Researcher: The binder covers a mostly helical surface of the ribonuclease P protein component, where nonpolar side chains lie among charged ones.

The target sequence: MNSARITELLKTRPKANLYWGLYSVLVSQDTKPDLGIAVAKKLVKRAVDRNRLKRMVREMIWAAQTTTLHNDVVIKLKKPIGRETRGRLRKKEKDVLRVQVTGLL

The starting nanobody: QVQLQESGGGLVQAGGSLRLSCAASGYTFSISLMGWYRQAPGKEREFVAAISSSGSTAYADSVKGRFTISRDNAKNTVYLQMNSLKPEDTAVYYCAALGREGSKPGLYWGQGTQVTVSS

Predicted starting complex, target first:
């Protein structure tokens, strides 16, 4: 999903919890639904950790495809990571972030 | 393939309790989380609770404080303790597992167990 479309979806009202916002807009049946993932550098300093979170979310959305509407979706991280790990994403914190995405799907 | 076997559903009076169980089996997969969804007649399936392999949990707002999800790693089983049940909790409850078979992620479902809460 390009950045202009991400910006457009971020103007809608999200389904959200403390950790994530899920923004969605129904698209026509002749349009392939698309996924954007917004993980800001200010929240996740290391590029490798941003890529780990983006991959995690893509896999979860792909696994759940049969239960979703025909929507463009943006998933946005709301909270900084690594508060107790010097800014590094560890498995335990990644598991927290994973389970919180599940609650919005 | 992951096999999910649910048990513990039934009929209970409002204010009562039930404990659901879901046993996962299959040797060619890894599970990153397990959880529960529910579907009432005429409604969309909704999230209830999930637990990760490290024990992190999430709950729907409608069940927080009343339901507790837990995991027995040795038995590859998750439990949903449902307390202070209300008629609006009436639904078919589905166990779900998110995992990987080889390199392919997948979301797997049980067949569901009926929970009926009478007033």
């Amino acid at each position: 999903m390009n950045s202009a479309r991400i910006t457009e979806l971020l103007k809608t009202r999200p389904k959200a919890n403390l950790y994530w916002g899920l923004y969605s807009v129904l698209v026509s049946q002749d349009t392939k639904p698309d996924l954007g993932i917004a993980v800001a550098k200010k929240l996740v300093k290391r590029a490798v950790d941003r890529n780990r979170l983006k991959r995690m979310v893509r896999e979860m959305i792909w696994a759940a495809q049969t239960t979703t509407l025909h929507n463009d979706v943006v998933i946005k991280l709301k909270k900084p990571i690594g508060r107790e790990t010097r800014g590094r994403l560890r498995k335990k914190e990644k598991d927290v972030l994973r389970v919180q995405v599940t609650g919005l799907l | 393939q992951v096999q999910l076997q649910e048990s513990g559903g039934g009929l209970v009076q409002a204010g009562g309790s039930l404990r659901l169980s879901c046993a996962a089996s299959g040797y060619t997969f890894s599970i990153s989380l397990m959880g529960w969804y529910r579907q009432a007649p005429g409604k969309e399936r909704e999230f209830v609770a999930a637990i990760s392999s490290s024990g992190s949990t999430a709950y729907a707002d409608s069940v927080k404080g009343r339901f507790t999800i837990s995991r027995d790693n040795a038995k590859n089983t998750v439990y949903l303790q449902m307390n202070s049940l209300k008629p609006e909790d009436t639904a078919v409850y589905y166990c779900a597992a998110l995992g990987r078979e080889g390199s392919k992620p997948g979301l797997y479902w049980g067949q569901g167990t009926q929970v009926t809460v009478s007033s």

Modeller: Every structure and binding effect here is a computed estimate, plausible but unmeasured. Numbering is sequential along each chain rather than following an antibody scheme. Each trial alters the best binder so far, the baseline.

Researcher: In the binder's CDR3 loop, Leu98 rests against target Met60. Does Leu98Trp reduce binding?

Modeller: No, it greatly increases predicted binding and enters the baseline. Tryptophan keeps target Met60 and reaches target Thr102 and Leu105, while binder Tyr37 gains a hydrogen bond to the Thr102 backbone. The broad ring probably fills space that leucine leaves open.

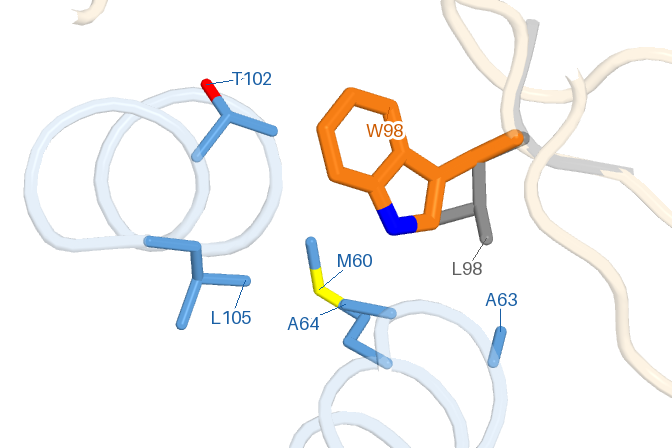
Leu98Trp is shown with the old side chain in gray, the new in orange, and target residues including Met60, Thr102 and Leu105 in blue. Each close-up shows one of several predicted models, with close polar atoms joined by dashes; only those that persist from model to model count as bonds in the text.

Researcher: Ser56 in CDR2 touches target Val96. What is the expected outcome of Ser56Lys?

Modeller: Probably diminished binding, so serine stays. Lysine touches target Asp95 and Val96 but forms no salt bridge, which may leave too little reward for confining a long, charged chain.

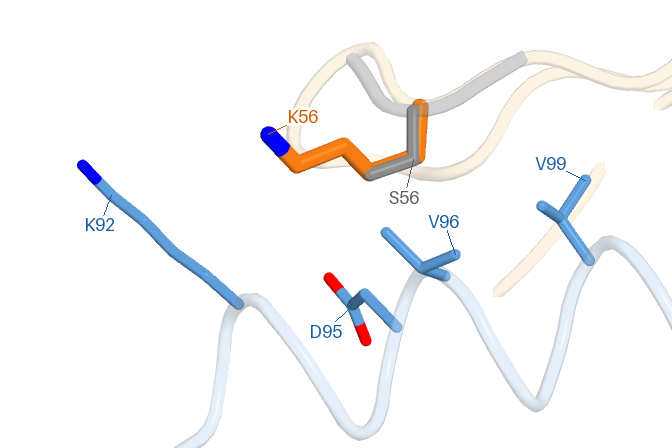
Ser56Lys is shown with target Lys92, Asp95, Val96 and Val99.

Researcher: Leu33 in CDR1 lies against target Arg98 and Thr102. Is Leu33Gln worth it?

Modeller: Probably not; binding is predicted to fall. Glutamine still meets target Arg98 and hydrogen-bonds to Thr102, but burying a polar amide may cost more than that bond returns.

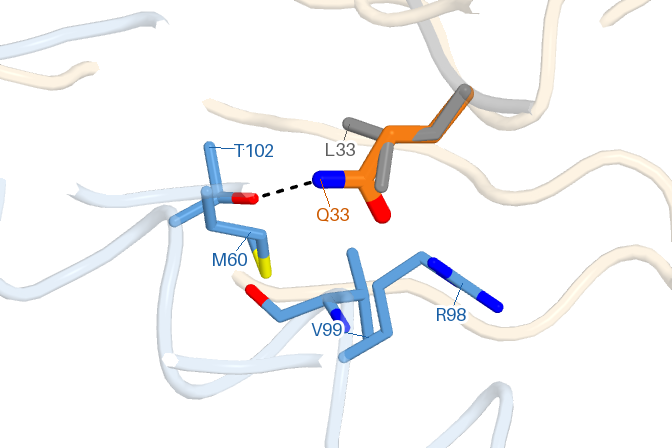
Leu33Gln is shown with target Met60, Arg98, Val99 and Thr102.

Researcher: Ser53 in CDR2 grazes target Asp95, and Pro105 in CDR3 rests on target Glu59. Does Ser53Ala + Pro105Ser reduce binding?

Modeller: Yes, predicted binding drops. Ala53 has no lasting contact, and Ser105 only brushes target Glu59 and Ala63. Losing proline's packing and stiffness could matter, though neither replacement is tested alone.

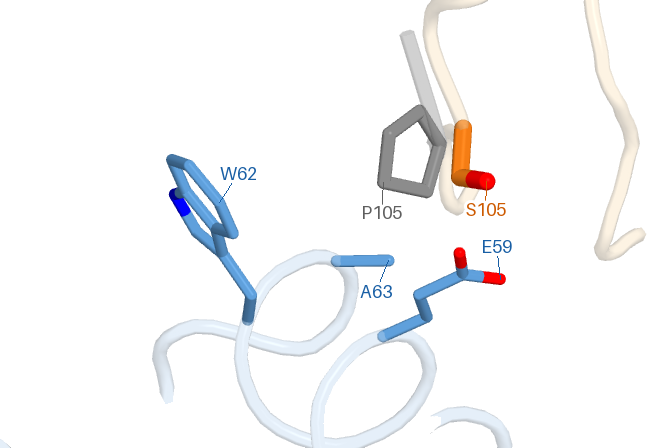
Pro105Ser is shown with target Glu59, Trp62 and Ala63.

Researcher: Leu107 in CDR3 covers target Ala63 and Ala64. What should we expect from Leu107Phe?

Modeller: Weaker binding is expected. Phenylalanine covers the same alanines, so the contacts don't explain the loss.

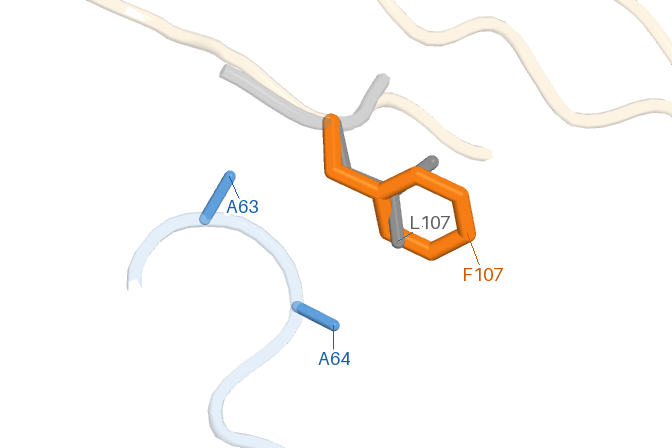
Leu107Phe is shown with target Ala63 and Ala64.

Researcher: Gly102 in CDR3 has no persistent target contact. Is Gly102Tyr worthwhile?

Modeller: Not for binding; little change is expected, and glycine stays. Tyrosine finds no stable partner either, presumably because this position lies away from the target.

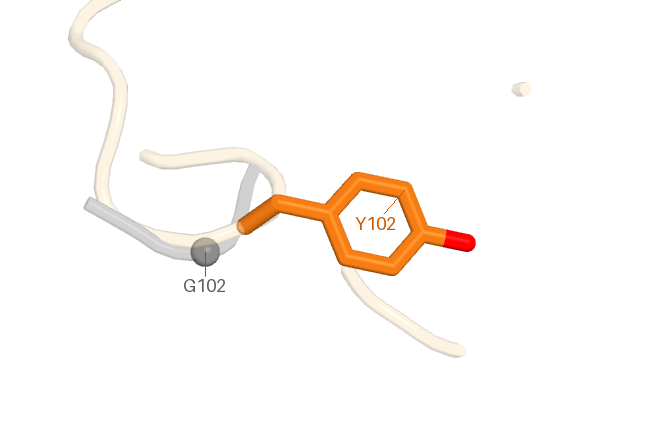
Gly102Tyr is shown with no target residue near enough to draw.

Researcher: Binder Trp98 touches target Met60, Thr102 and Leu105, while binder Pro105 meets target Glu59. Does Trp98Leu + Pro105Tyr reduce binding?

Modeller: Yes, predicted binding falls sharply. Tyr105 keeps target Glu59 and hydrogen-bonds to target Arg98, but binder Leu98 retains only Met60, and binder Leu33 loses target Thr102. The lost packing probably hurts, though tyrosine may contribute too.

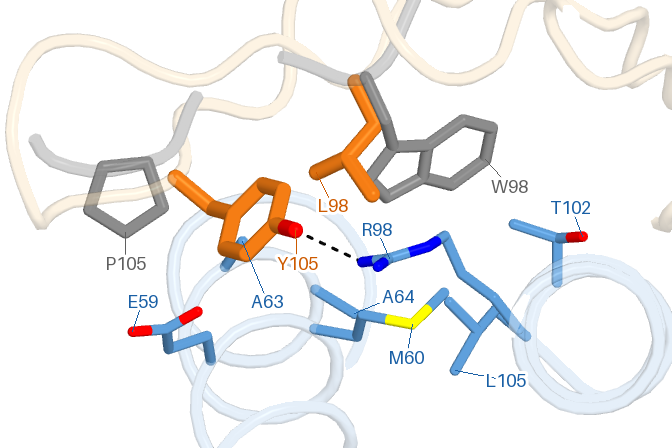
Trp98Leu + Pro105Tyr is shown with target residues including Glu59, Met60, Arg98 and Thr102.

Researcher: Binder Ser56 touches target Val96, while Glu101 in CDR3 has no regular target partner. What is the expected outcome of Ser56Val + Glu101Val?

Modeller: Improved binding is predicted, and both join the baseline. Val56 lies against target Asp95, Val96 and Val99, while Val101 remains unengaged. Binder Pro105 gains target Trp62, and binder Ala58 loses Val99. A compact nonpolar group plausibly suits the target's valines, but removing the glutamate's charge could also help.

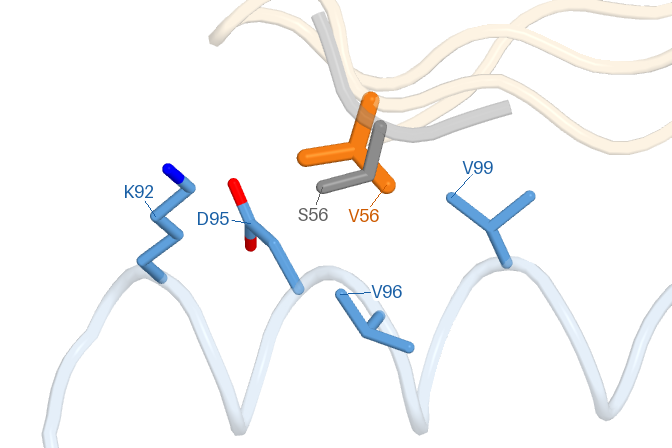
Ser56Val is shown with target Lys92, Asp95, Val96 and Val99.

Researcher: In CDR1, Ser32 skims target Arg98, and Leu33 now contacts target Met60, Arg98, Val99 and Thr102. Is Ser32Phe + Leu33Ile worth it?

Modeller: Not for binding, which is predicted to stay about level, so the baseline stands. Phe32 makes no lasting contact, and Ile33 keeps all those partners except Met60. A similarly sized hydrophobic residue seems tolerable there.

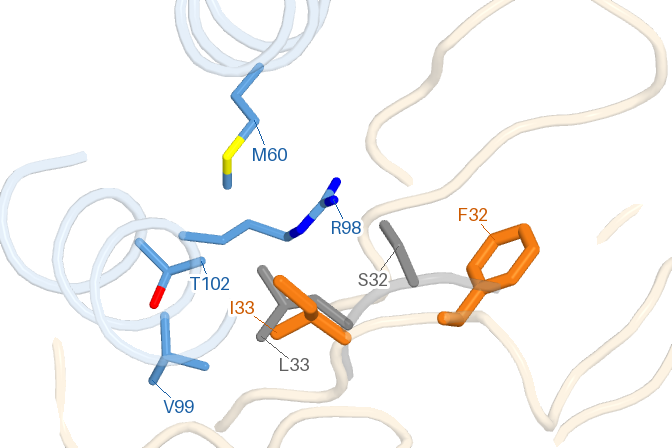
Ser32Phe + Leu33Ile is shown with target Met60, Arg98, Val99 and Thr102.

Researcher: Binder Val56 sits against target Asp95, Val96 and Val99. Does Val56Phe reduce binding?

Modeller: Yes, in the prediction it does. The ring trades target Val99 for Lys92, while binder Ala50 and Trp109 lose target Thr102 and Thr68, respectively. Its bulk may shift how the binder sits.

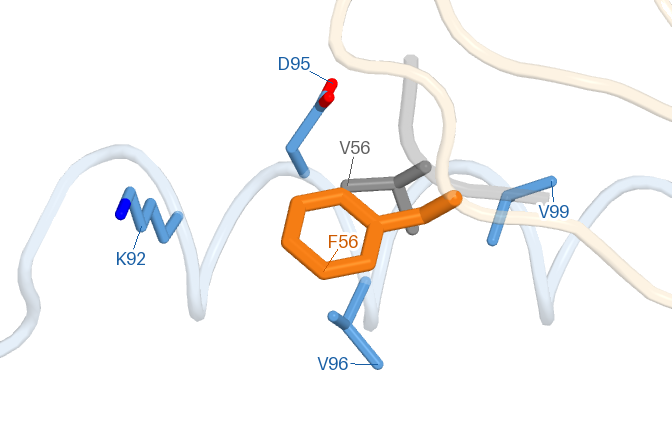
Val56Phe is shown with target Lys92, Asp95, Val96 and Val99.

Researcher: Binder Leu107 still covers target Ala63 and Ala64. What is expected of Leu107His?

Modeller: Probably diminished binding. Histidine keeps only Ala63, and binder Ala50 loses target Thr102. Taken with the phenylalanine trial, this suggests that the alanine patch suits leucine's shape better than a flat ring.

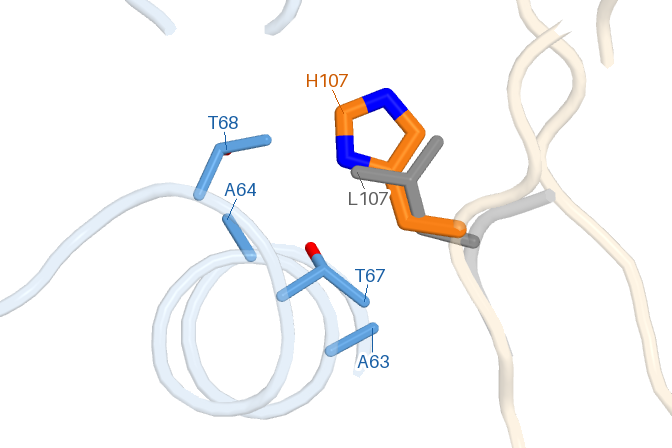
Leu107His is shown with target Ala63, Ala64, Thr67 and Thr68.

Researcher: Ser54 in CDR2 hydrogen-bonds to target Asp95. Is Ser54His worth making?

Modeller: Not for binding; no real change is expected, so serine remains. Histidine keeps that bond and both touches and hydrogen-bonds to target Lys91, while binder Pro105 loses target Trp62. The gains and loss may cancel.

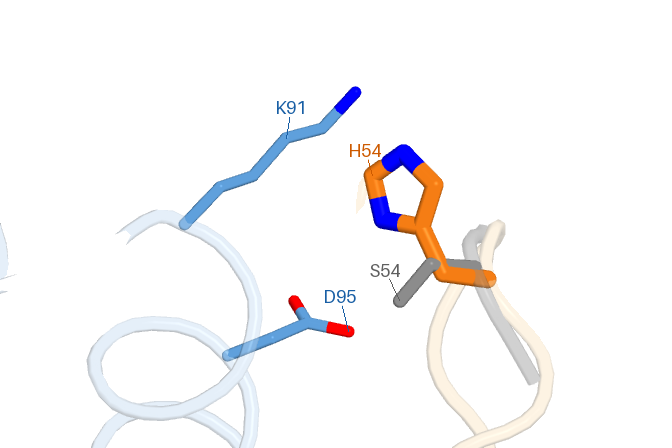
Ser54His is shown with target Lys91 and Asp95.

Researcher: In this baseline, binder Trp98 contacts target Met60 and Thr102. Does Trp98Leu alone reduce binding?

Modeller: Yes, it reduces predicted binding. Leucine reaches only Met60, supporting the idea that tryptophan helps by spanning both helical stretches of the site.

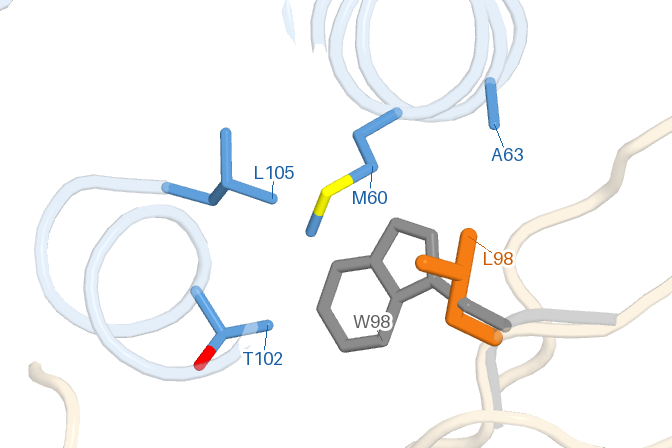
Trp98Leu is shown with target Met60, Ala63, Thr102 and Leu105.

Researcher: In CDR2, Ser52 hydrogen-bonds to target Asp95, and Val56 touches target Asp95, Val96 and Val99. What is the outlook for Ser52Tyr + Val56Tyr?

Modeller: Much weaker binding is predicted. Tyr52 touches target Asp95 and Arg98, with its hydrogen bond moving to Arg98. Tyr56 exchanges target Val99 for Lys92. Binder Ala58 regains Val99, but binder Trp109 loses target Thr68. Two large rings may crowd this loop, though their effects aren't separable.

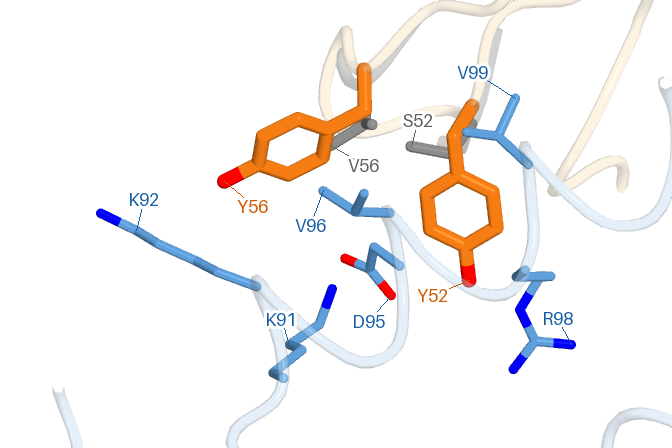
Ser52Tyr + Val56Tyr is shown with target residues including Lys92, Asp95, Val96 and Arg98.

Researcher: Binder Leu33 meets target Met60, Arg98, Val99 and Thr102, and binder Val56 meets target Asp95, Val96 and Val99. Is Leu33Trp + Val56Ile worth it?

Modeller: Probably not; binding is predicted to fall steeply. Both positions lose Val99, and Trp33 also loses Met60. Binder Ala50 and Trp98 part from target Thr102, and binder Trp109 from target Thr68. Extra bulk at either position may prop the surfaces apart.

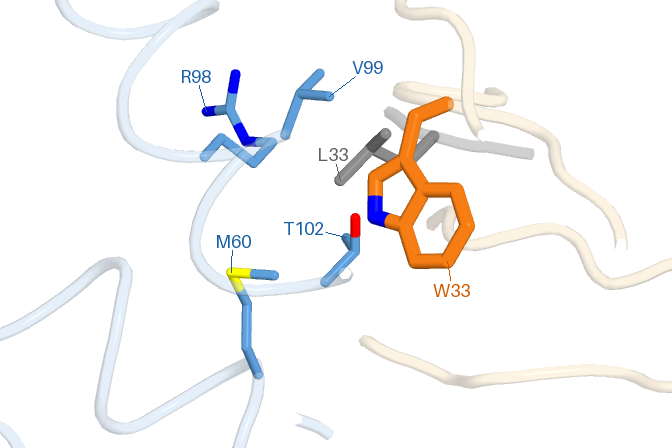
Leu33Trp is shown with target Met60, Arg98, Val99 and Thr102.

Researcher: In CDR3, Trp98 spans target Met60 and Thr102, while Gly106 just brushes target Ala63. Does Trp98Leu + Gly106Trp reduce binding?

Modeller: Yes, modelled binding declines. Leu98 again keeps only Met60, and Trp106 merely grazes Ala63. A tryptophan there apparently cannot make up for the one removed.

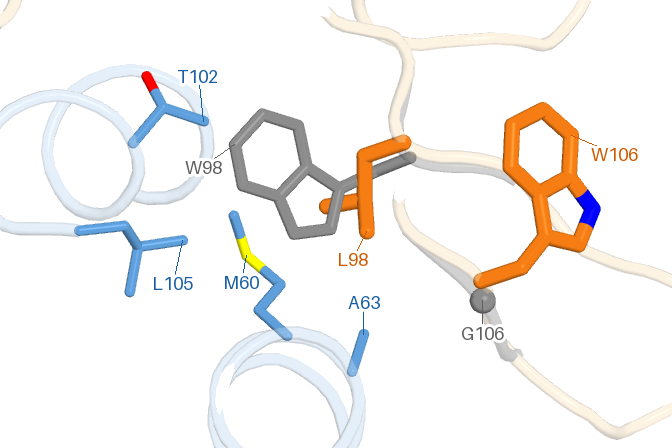
Trp98Leu + Gly106Trp is shown with target Met60, Ala63, Thr102 and Leu105.

Researcher: Which design comes out best overall?

Modeller: The one carrying Ser56Val + Leu98Trp + Glu101Val. It is predicted to bind far better than the start, and its interface is modelled with confidence.

Its sequence: QVQLQESGGGLVQAGGSLRLSCAASGYTFSISLMGWYRQAPGKEREFVAAISSSGVTAYADSVKGRFTISRDNAKNTVYLQMNSLKPEDTAVYYCAAWGRVGSKPGLYWGQGTQVTVSS

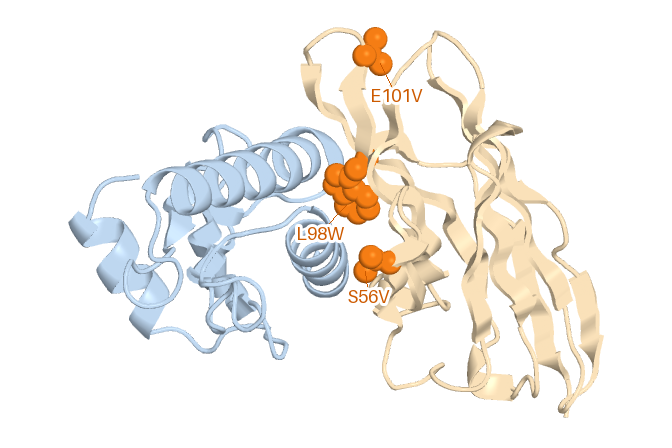
The final complex is shown with the target pale blue, the binder pale orange, and side chains that differ from the start as orange spheres.

Researcher: What does this target want from a binder?

Modeller: The predictions favor a closely fitted nonpolar core. The clearest preference is for tryptophan at binder position 98, bridging target Met60 and Thr102. Around it they favor a leucine-sized hydrophobic residue at 33 against target Arg98, Val99 and Thr102, and leucine at 107 over target Ala63 and Ala64. Compact valine seems to suit 56, beside target Val96 and Val99, although its predicted gain comes paired with Glu101Val.

In the final model, binder Ser52 and Ser54 hydrogen-bond to target Asp95, binder Arg100 forms a salt bridge with target Glu59, and binder Pro105 rests on target Glu59 and Trp62. The framework takes part too: its Tyr37 and Arg45 hydrogen-bond to the target backbone at Thr102 and Leu105, while its Phe47 and Trp109 add packing.

The predictions argue against shrinking binder Trp98, and against glutamine at 33, lysine or phenylalanine at 56, and rings at 107. They also disfavor enlarging 56 together with 33 or 52, and both pairs that replace Pro105. Aromatic side chains at 32, 102 or 106 find little to touch and bring no evident benefit.